Student: The target is L-ectoine synthase from Streptosporangiaceae: MIFRDIADILHTERDVHHEYYRSTRLLLAEDGAGVGLTDTTLNPGTKAAYGYPDRTEIAYCLSGAATAVDLETGEEHAVGPGVLWVAPPGSRFTLAVTEPTRLICVFDPPIEGTGDRRTGPVRR

The starting binder is a nanobody: QVQLQESGGGLVQAGGSLRLSCAASEHLSRFGTLGWFRQAPGKEREFVAAINGDTGDTYYADSVKGRFTISRDNAKRTQYLQMSSLKPEDTAVYYCAASKAFFWIRSPSDYDYWGQGTQVTVSS

In silico complex, binder last:
Amino acid sequence: MIFRDIADILHTERDVHHEYYRSTRLLLAEDGAGVGLTDTTLNPGTKAAYGYPDRTEIAYCLSGAATAVDLETGEEHAVGPGVLWVAPPGSRFTLAVTEPTRLICVFDPPIEGTGDRRTGPVRR
Amino acid sequence: QVQLQESGGGLVQAGGSLRLSCAASEHLSRFGTLGWFRQAPGKEREFVAAINGDTGDTYYADSVKGRFTISRDNAKRTQYLQMSSLKPEDTAVYYCAASKAFFWIRSPSDYDYWGQGTQVTVSS
Repeated sequence: MIFRDIADILHTERDVHHEYYRSTRLLLAEDGAGVGLTDTTLNPGTKAAYGYPDRTEIAYCLSGAATAVDLETGEEHAVGPGVLWVAPPGSRFTLAVTEPTRLICVFDPPIEGTGDRRTGPVRR
Repeated sequence: QVQLQESGGGLVQAGGSLRLSCAASEHLSRFGTLGWFRQAPGKEREFVAAINGDTGDTYYADSVKGRFTISRDNAKRTQYLQMSSLKPEDTAVYYCAASKAFFWIRSPSDYDYWGQGTQVTVSS
């Protein structure tokens, strides 16, 4: 059984800060749970494009407001509390964020890590 | 203005190793995807490797898979290309690149920022 409190991973390498978001990596491939899982808050006033060639992302909105645009179809979707979307492999979309938007994101296959190389041991 | 600067190129014997560095004028957390390309004389610029800044996923051209490793160090604002088991056909000018999108694709047109290049020459 894996038990992990988000409070225990804040300010660690699993607590990733980016210009567009803050993402706590609750499950990575090394954890052996079969999926990756992040608790991610998107910063308001940002717009970014996303897509993963070899991975499905499932995102579920807990709070906030954003607009998702599917770049293959041009379709717009409102994102707010209770909205879920699935981005299959090779999909591309944008998120334009109007309020701080908290998502639970699931990745299949699980994400490997932060991609950041540090002076300490490198995890895969 | 974002600036990227490669270093670490040079002359190396076949079978040897070399590490290229790419220093950025900005925090790497500003970018979505970081990459390396190369161009041999008389050829088009070709994809070598990329790393997704959100997931840490790495992608490689088939010709370098298993021999090259892309990584980054956010504290140093630097991405790296570790090259091993070098072959004469790896001889090229190597360019680092960055994109604002978190979507990885192999086309040079998907990258927004480029370095000036560093020469790698592999002798037999």

How does it sit?

Tutor: All structures and binding outcomes here are computational predictions, not experimental measurements. With each chain numbered sequentially, CDR1 lies against target H18, CDR2 reaches target R25, Y52 and R55, and CDR3 sets aromatic rings along target A49 to P53. Framework R72 and N74 meet target T114 and D116.

Student: What does F to Y at position 102 do?

Tutor: Binder F102, in CDR3, nestles among target H18, Y20, Y21 and Y50, with a backbone hydrogen bond to A49. The variant ranks worse and has no reliable pose. The added hydroxyl may fit poorly among those rings.

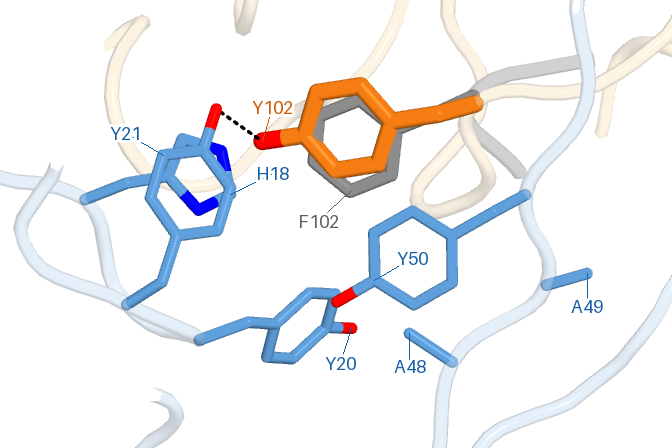
F (gray) to Y (orange) at position 102, with target H18, Y20, Y21 and Y50 in blue. Here and below, any dashes link polar atoms that lie close in one sampled model; a bond that most other predictions lack is treated as absent in the text.

Student: And T to Q at position 55?

Tutor: In CDR2, T55 rests against target Y52 and I111. The mutation is predicted to weaken binding. Its placement is uncertain, but glutamine may be too long here.

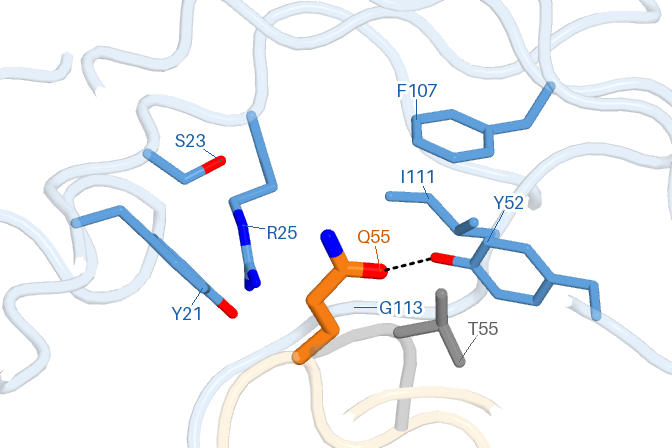
T to Q at position 55, near target Y52 and I111.

Student: What about R to Y at position 30, A to V at position 101 and F to Q at position 103?

Tutor: Binder R30 grazes target H18 and E19, binder A101 grazes target A49, and binder F103 lies on target Y50, G51 and R92. The calculation disfavors the combination and gives no dependable pose. Losing hydrophobic packing could matter, though no mutation is isolated.

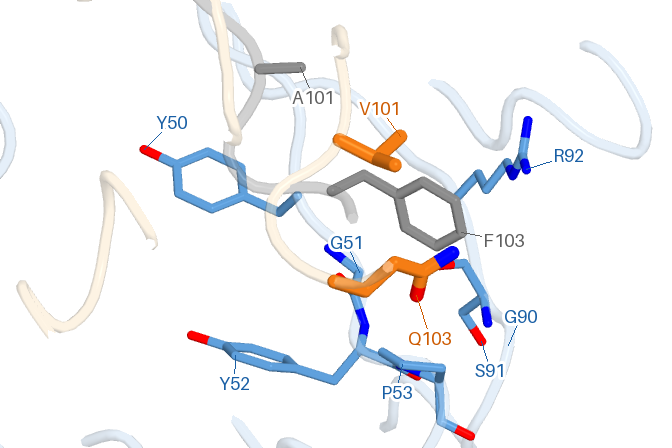
F to Q at position 103 and A to V at position 101, with target Y50, G51 and R92.

Student: Take I to V at position 51, G to R at position 56 and D to Y at position 57.

Tutor: Within CDR2, I51 has no lasting target contact, G56 brushes target G113 and T114, and D57 forms a salt bridge with target R55. This variant scores below the parent sequence, without a clear pose. Removing the charge pair is one possible cause.

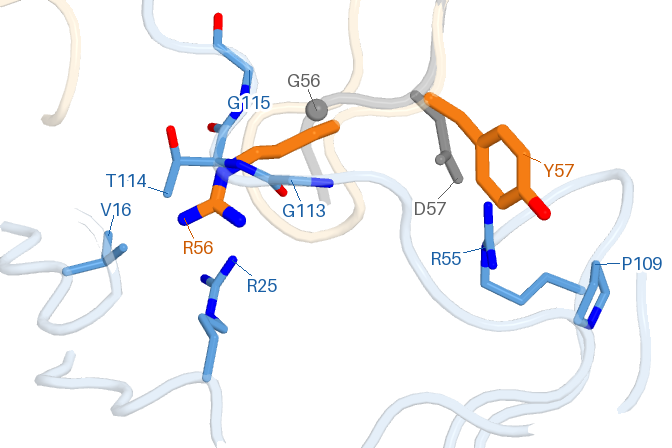
D to Y at position 57 and G to R at position 56, overlaid on the earlier pose near target R55 and T114.

Student: How does W to Y at position 104 fare?

Tutor: CDR3's W104 leans on target P53. Tyrosine ranks worse, and the complex cannot be placed reliably. Perhaps the smaller ring covers proline less well in this setting.

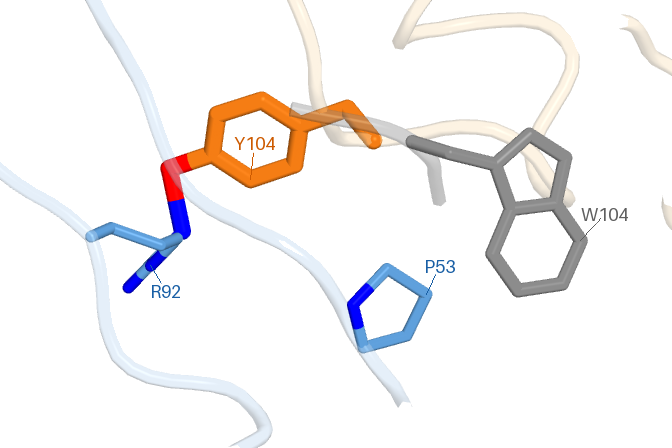
W to Y at position 104, beside target P53 and R92.

Student: And T to K at position 55?

Tutor: This replaces the threonine against target Y52 and I111, and is predicted to diminish binding. The pose is unresolved, but as with glutamine, a long polar chain seems unsuited to these hydrophobic neighbors.

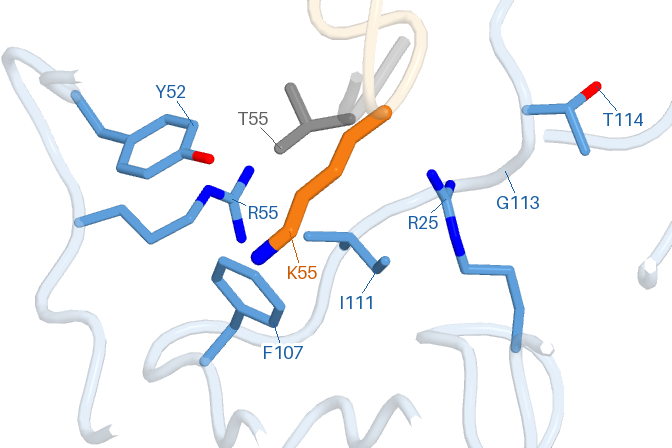
T to K at position 55, overlaid on the earlier pose near target Y52, R55 and I111.

Student: What happens with F to L at position 102?

Tutor: The original ring sits among target H18, Y20, Y21 and Y50. Leucine is disfavored by the calculation, with no trustworthy pose, suggesting that hydrophobicity alone cannot replace a flat ring.

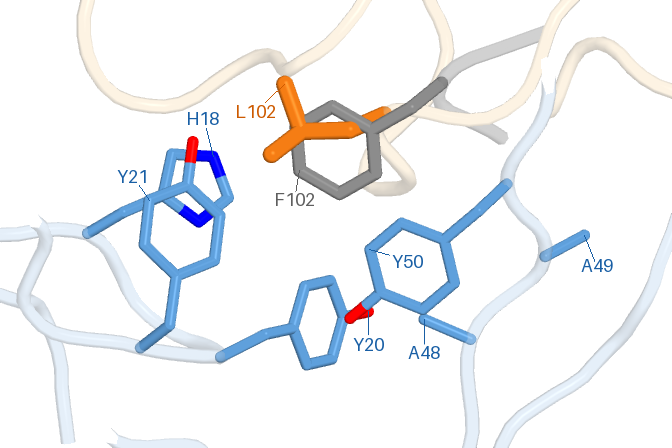
F to L at position 102, among target H18, Y20, Y21 and Y50.

Student: And F to M at position 103?

Tutor: CDR3's F103 contacts target Y50, G51 and R92. Methionine is predicted to strengthen binding and joins the parent sequence. It keeps those partners and adds target A49, perhaps because a flexible chain follows the surface better. Binder G56 also gains a backbone hydrogen bond with target G113, and binder R72 settles against target T114.

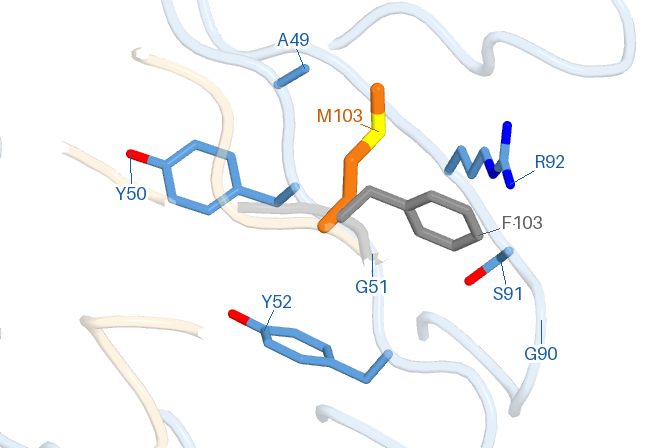
F to M at position 103, with target A49, Y50, G51 and R92.

Student: What of S to R at position 29?

Tutor: CDR1's S29 lies against target H18 and forms hydrogen bonds involving the backbone with H18 and E19. Arginine ranks worse. It gains a salt bridge to target D116, but the E19 bond disappears, as does a backbone bond between binder R72 and target R117. Those losses may outweigh the new charge pair.

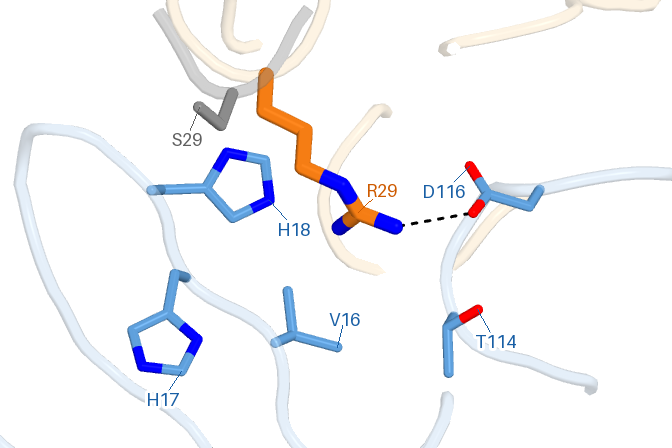
S to R at position 29, near target H18 and D116.

Student: Consider R to S at position 30, G to N at position 32 and N to L at position 52.

Tutor: Binder R30 now has a salt bridge with target E19. Binder G32 skims target H18, and binder N52 skims target G51, Y52 and T114. The variant scores far below the parent sequence and lacks a settled pose. Lost charge or crowding could contribute, but the effects cannot be separated.

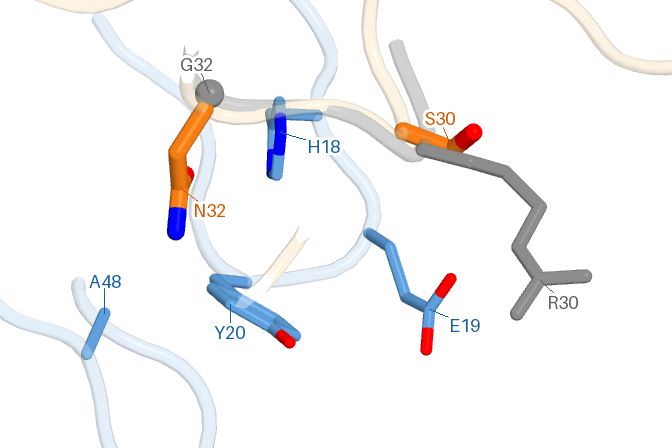
G to N at position 32 and R to S at position 30, overlaid on the earlier pose near target H18 and E19.

Student: How about S to N at position 29, W to Y at position 104 and I to G at position 105?

Tutor: Binder S29 engages target H18 and E19, binder W104 meets target Y52, P53 and R92, and binder I105 has no persistent contact. The calculation favors this variant, so all three mutations carry forward. N29 keeps serine's contacts and adds a hydrogen bond to the backbone of target H17. Y104 retains only target P53, G105 stays uninvolved, and binder D54 loses its packing against target Y21. Since Y104 alone ranks worse in an earlier background, the new bond might be compensating, but no single mutation can take credit.

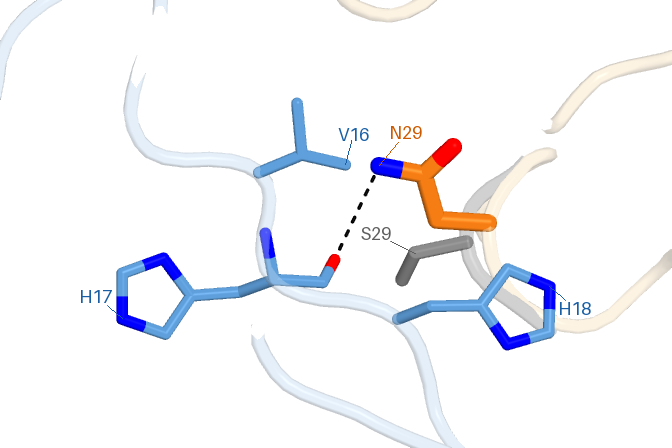
S to N at position 29, beside target V16, H17 and H18.

Student: And G to V at position 53?

Tutor: CDR2's G53 only grazes target T114. Valine is predicted to boost binding and is kept. It touches target H18 and T114 only lightly, so the contacts do not explain the gain.

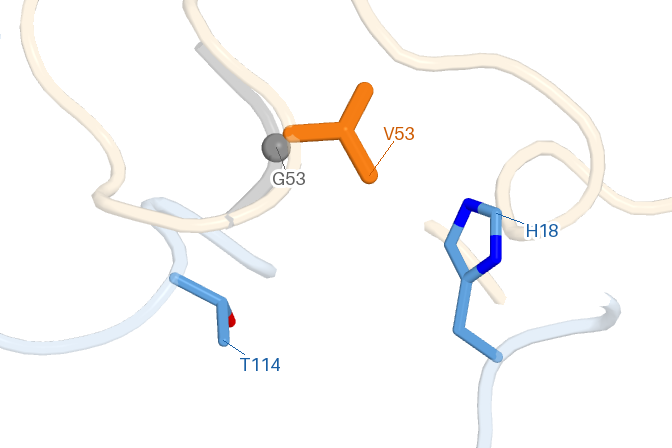
G to V at position 53, with target H18 and T114.

Student: What follows from N to H at position 29, N to D at position 52 and G to K at position 56?

Tutor: Binder N29 hydrogen-bonds with target H17, H18 and E19. Binder N52 brushes target G51, Y52 and T114, while binder G56 skims target G113 to G115. The variant ranks far worse, with no reliable placement. Disturbed hydrogen bonds or new charges in tight spaces might be responsible.

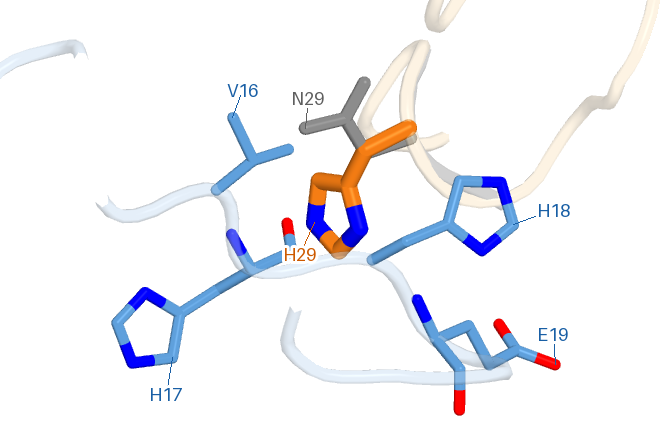
N to H at position 29, overlaid on the earlier pose near target H17, H18 and E19.

Student: And F to H at position 102?

Tutor: Binder F102 now contacts target H18, Y20, Y21, A48 and Y50, with backbone bonds to A49 and G51. Histidine is predicted to weaken binding greatly. The backbone bonds survive, but packing shrinks to H18 and Y50. Binder D54 also loses its salt bridge to target R25 and hydrogen bond to target Y52. Together with tyrosine and leucine, this suggests the pocket prefers a nonpolar aromatic ring.

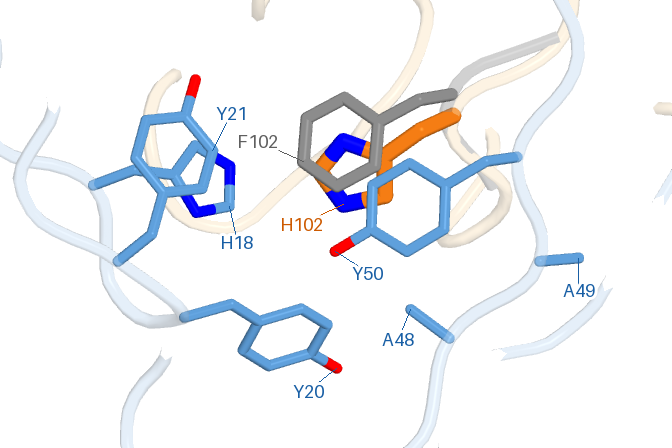
F to H at position 102, among target H18, Y20, Y21 and Y50.

Student: What does D to E at position 54 do?

Tutor: CDR2's D54 hydrogen-bonds to target Y21, Y52 and R25, also pairing with R25's charge. Glutamate ranks about the same, so aspartate stays. E54 loses the salt bridge and Y21 bond and approaches the like charge of target E57. New packing against Y52 may offset this.

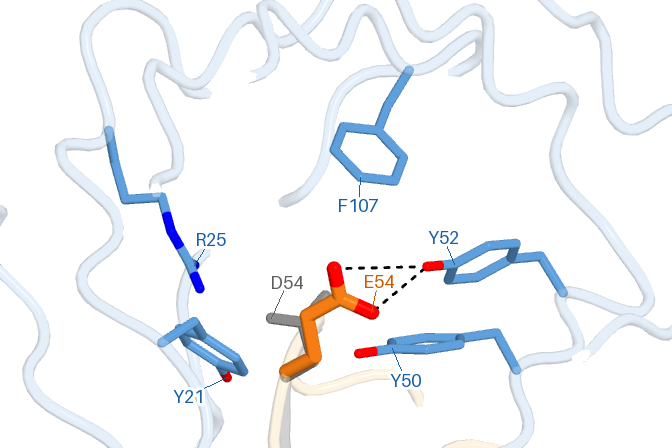
D to E at position 54, near target Y21, R25 and Y52.

Student: And R to P at position 30?

Tutor: CDR1's R30 rests against target E19. Proline scores below the parent sequence. It merely grazes target H18, E19 and Y20, and binder N29 loses its backbone bond to E19, although binder T55 gains one to target G113. Proline's rigidity may distort the loop.

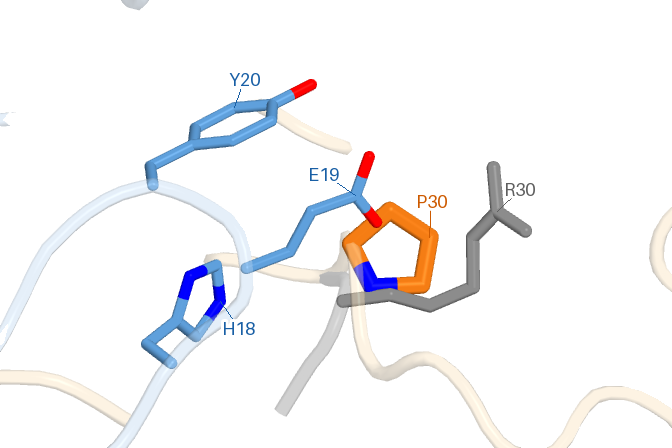
R to P at position 30, beside target H18, E19 and Y20.

Student: How does A to F at position 101 compare?

Tutor: CDR3's A101 scarcely reaches target A49. Phenylalanine is disfavored by the calculation. It makes fuller contact with A49, so the contacts leave this result unexplained.

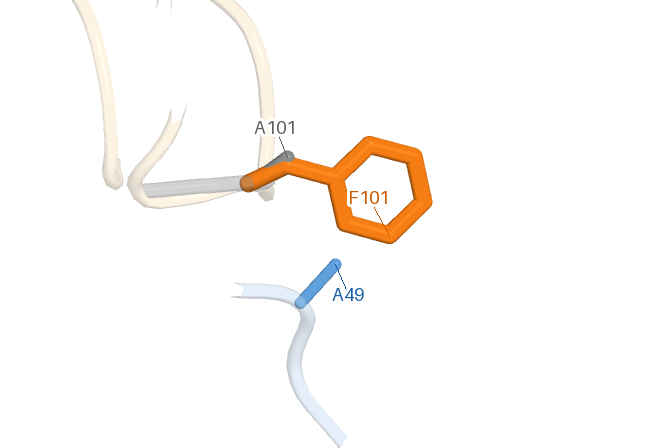
A to F at position 101, beside target A49.

Student: What about V to T at position 53, T to Q at position 58 and M to F at position 103?

Tutor: Binder V53 brushes target H18 and T114, binder T58 has no stable contact, and binder M103 covers target A49, Y50, G51 and R92. The combination ranks worse. Contacts at these positions are unchanged, and binder Y104 even gains a hydrogen bond to target R92, leaving no evident cause.

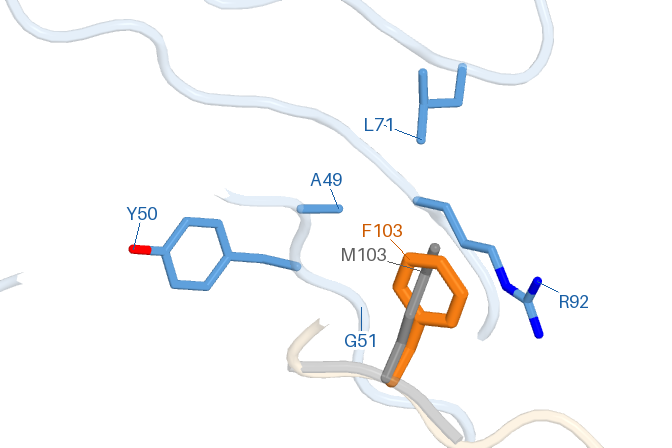
M to F at position 103, with target A49, Y50, G51 and R92.

Student: Which design ranks best overall?

Tutor: The one carrying N29, V53, M103, Y104 and G105, which scores far above the start and has a confidently predicted interface: QVQLQESGGGLVQAGGSLRLSCAASEHLNRFGTLGWFRQAPGKEREFVAAINVDTGDTYYADSVKGRFTISRDNAKRTQYLQMSSLKPEDTAVYYCAASKAFMYGRSPSDYDYWGQGTQVTVSS

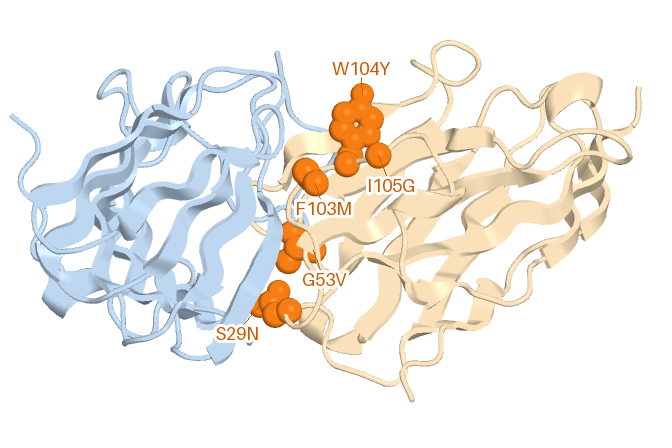
The final complex, with the target pale blue, the binder pale orange and side chains that differ from the start as orange spheres.

Student: So what does this target want from a binder?

Tutor: The predictions favor phenylalanine at binder position 102, within the target's aromatic pocket, and flexible, hydrophobic methionine at 103. In CDR2 they favor valine over glycine at 53, an acidic residue at 54 near target R25, and compact threonine at 55. In CDR1, the best design uses N29 and R30 to hold target H17 to E19. It also keeps binder D57 paired with target R55, aromatic rings at 59 and 104 on target P53, and framework contacts along target T114 to R117.

They disfavor tyrosine, leucine or histidine at binder position 102, long polar chains at 55, arginine at 29, proline at 30 and phenylalanine at 101. An extra contact alone does not ensure stronger predicted binding, especially when existing backbone hydrogen bonds are lost.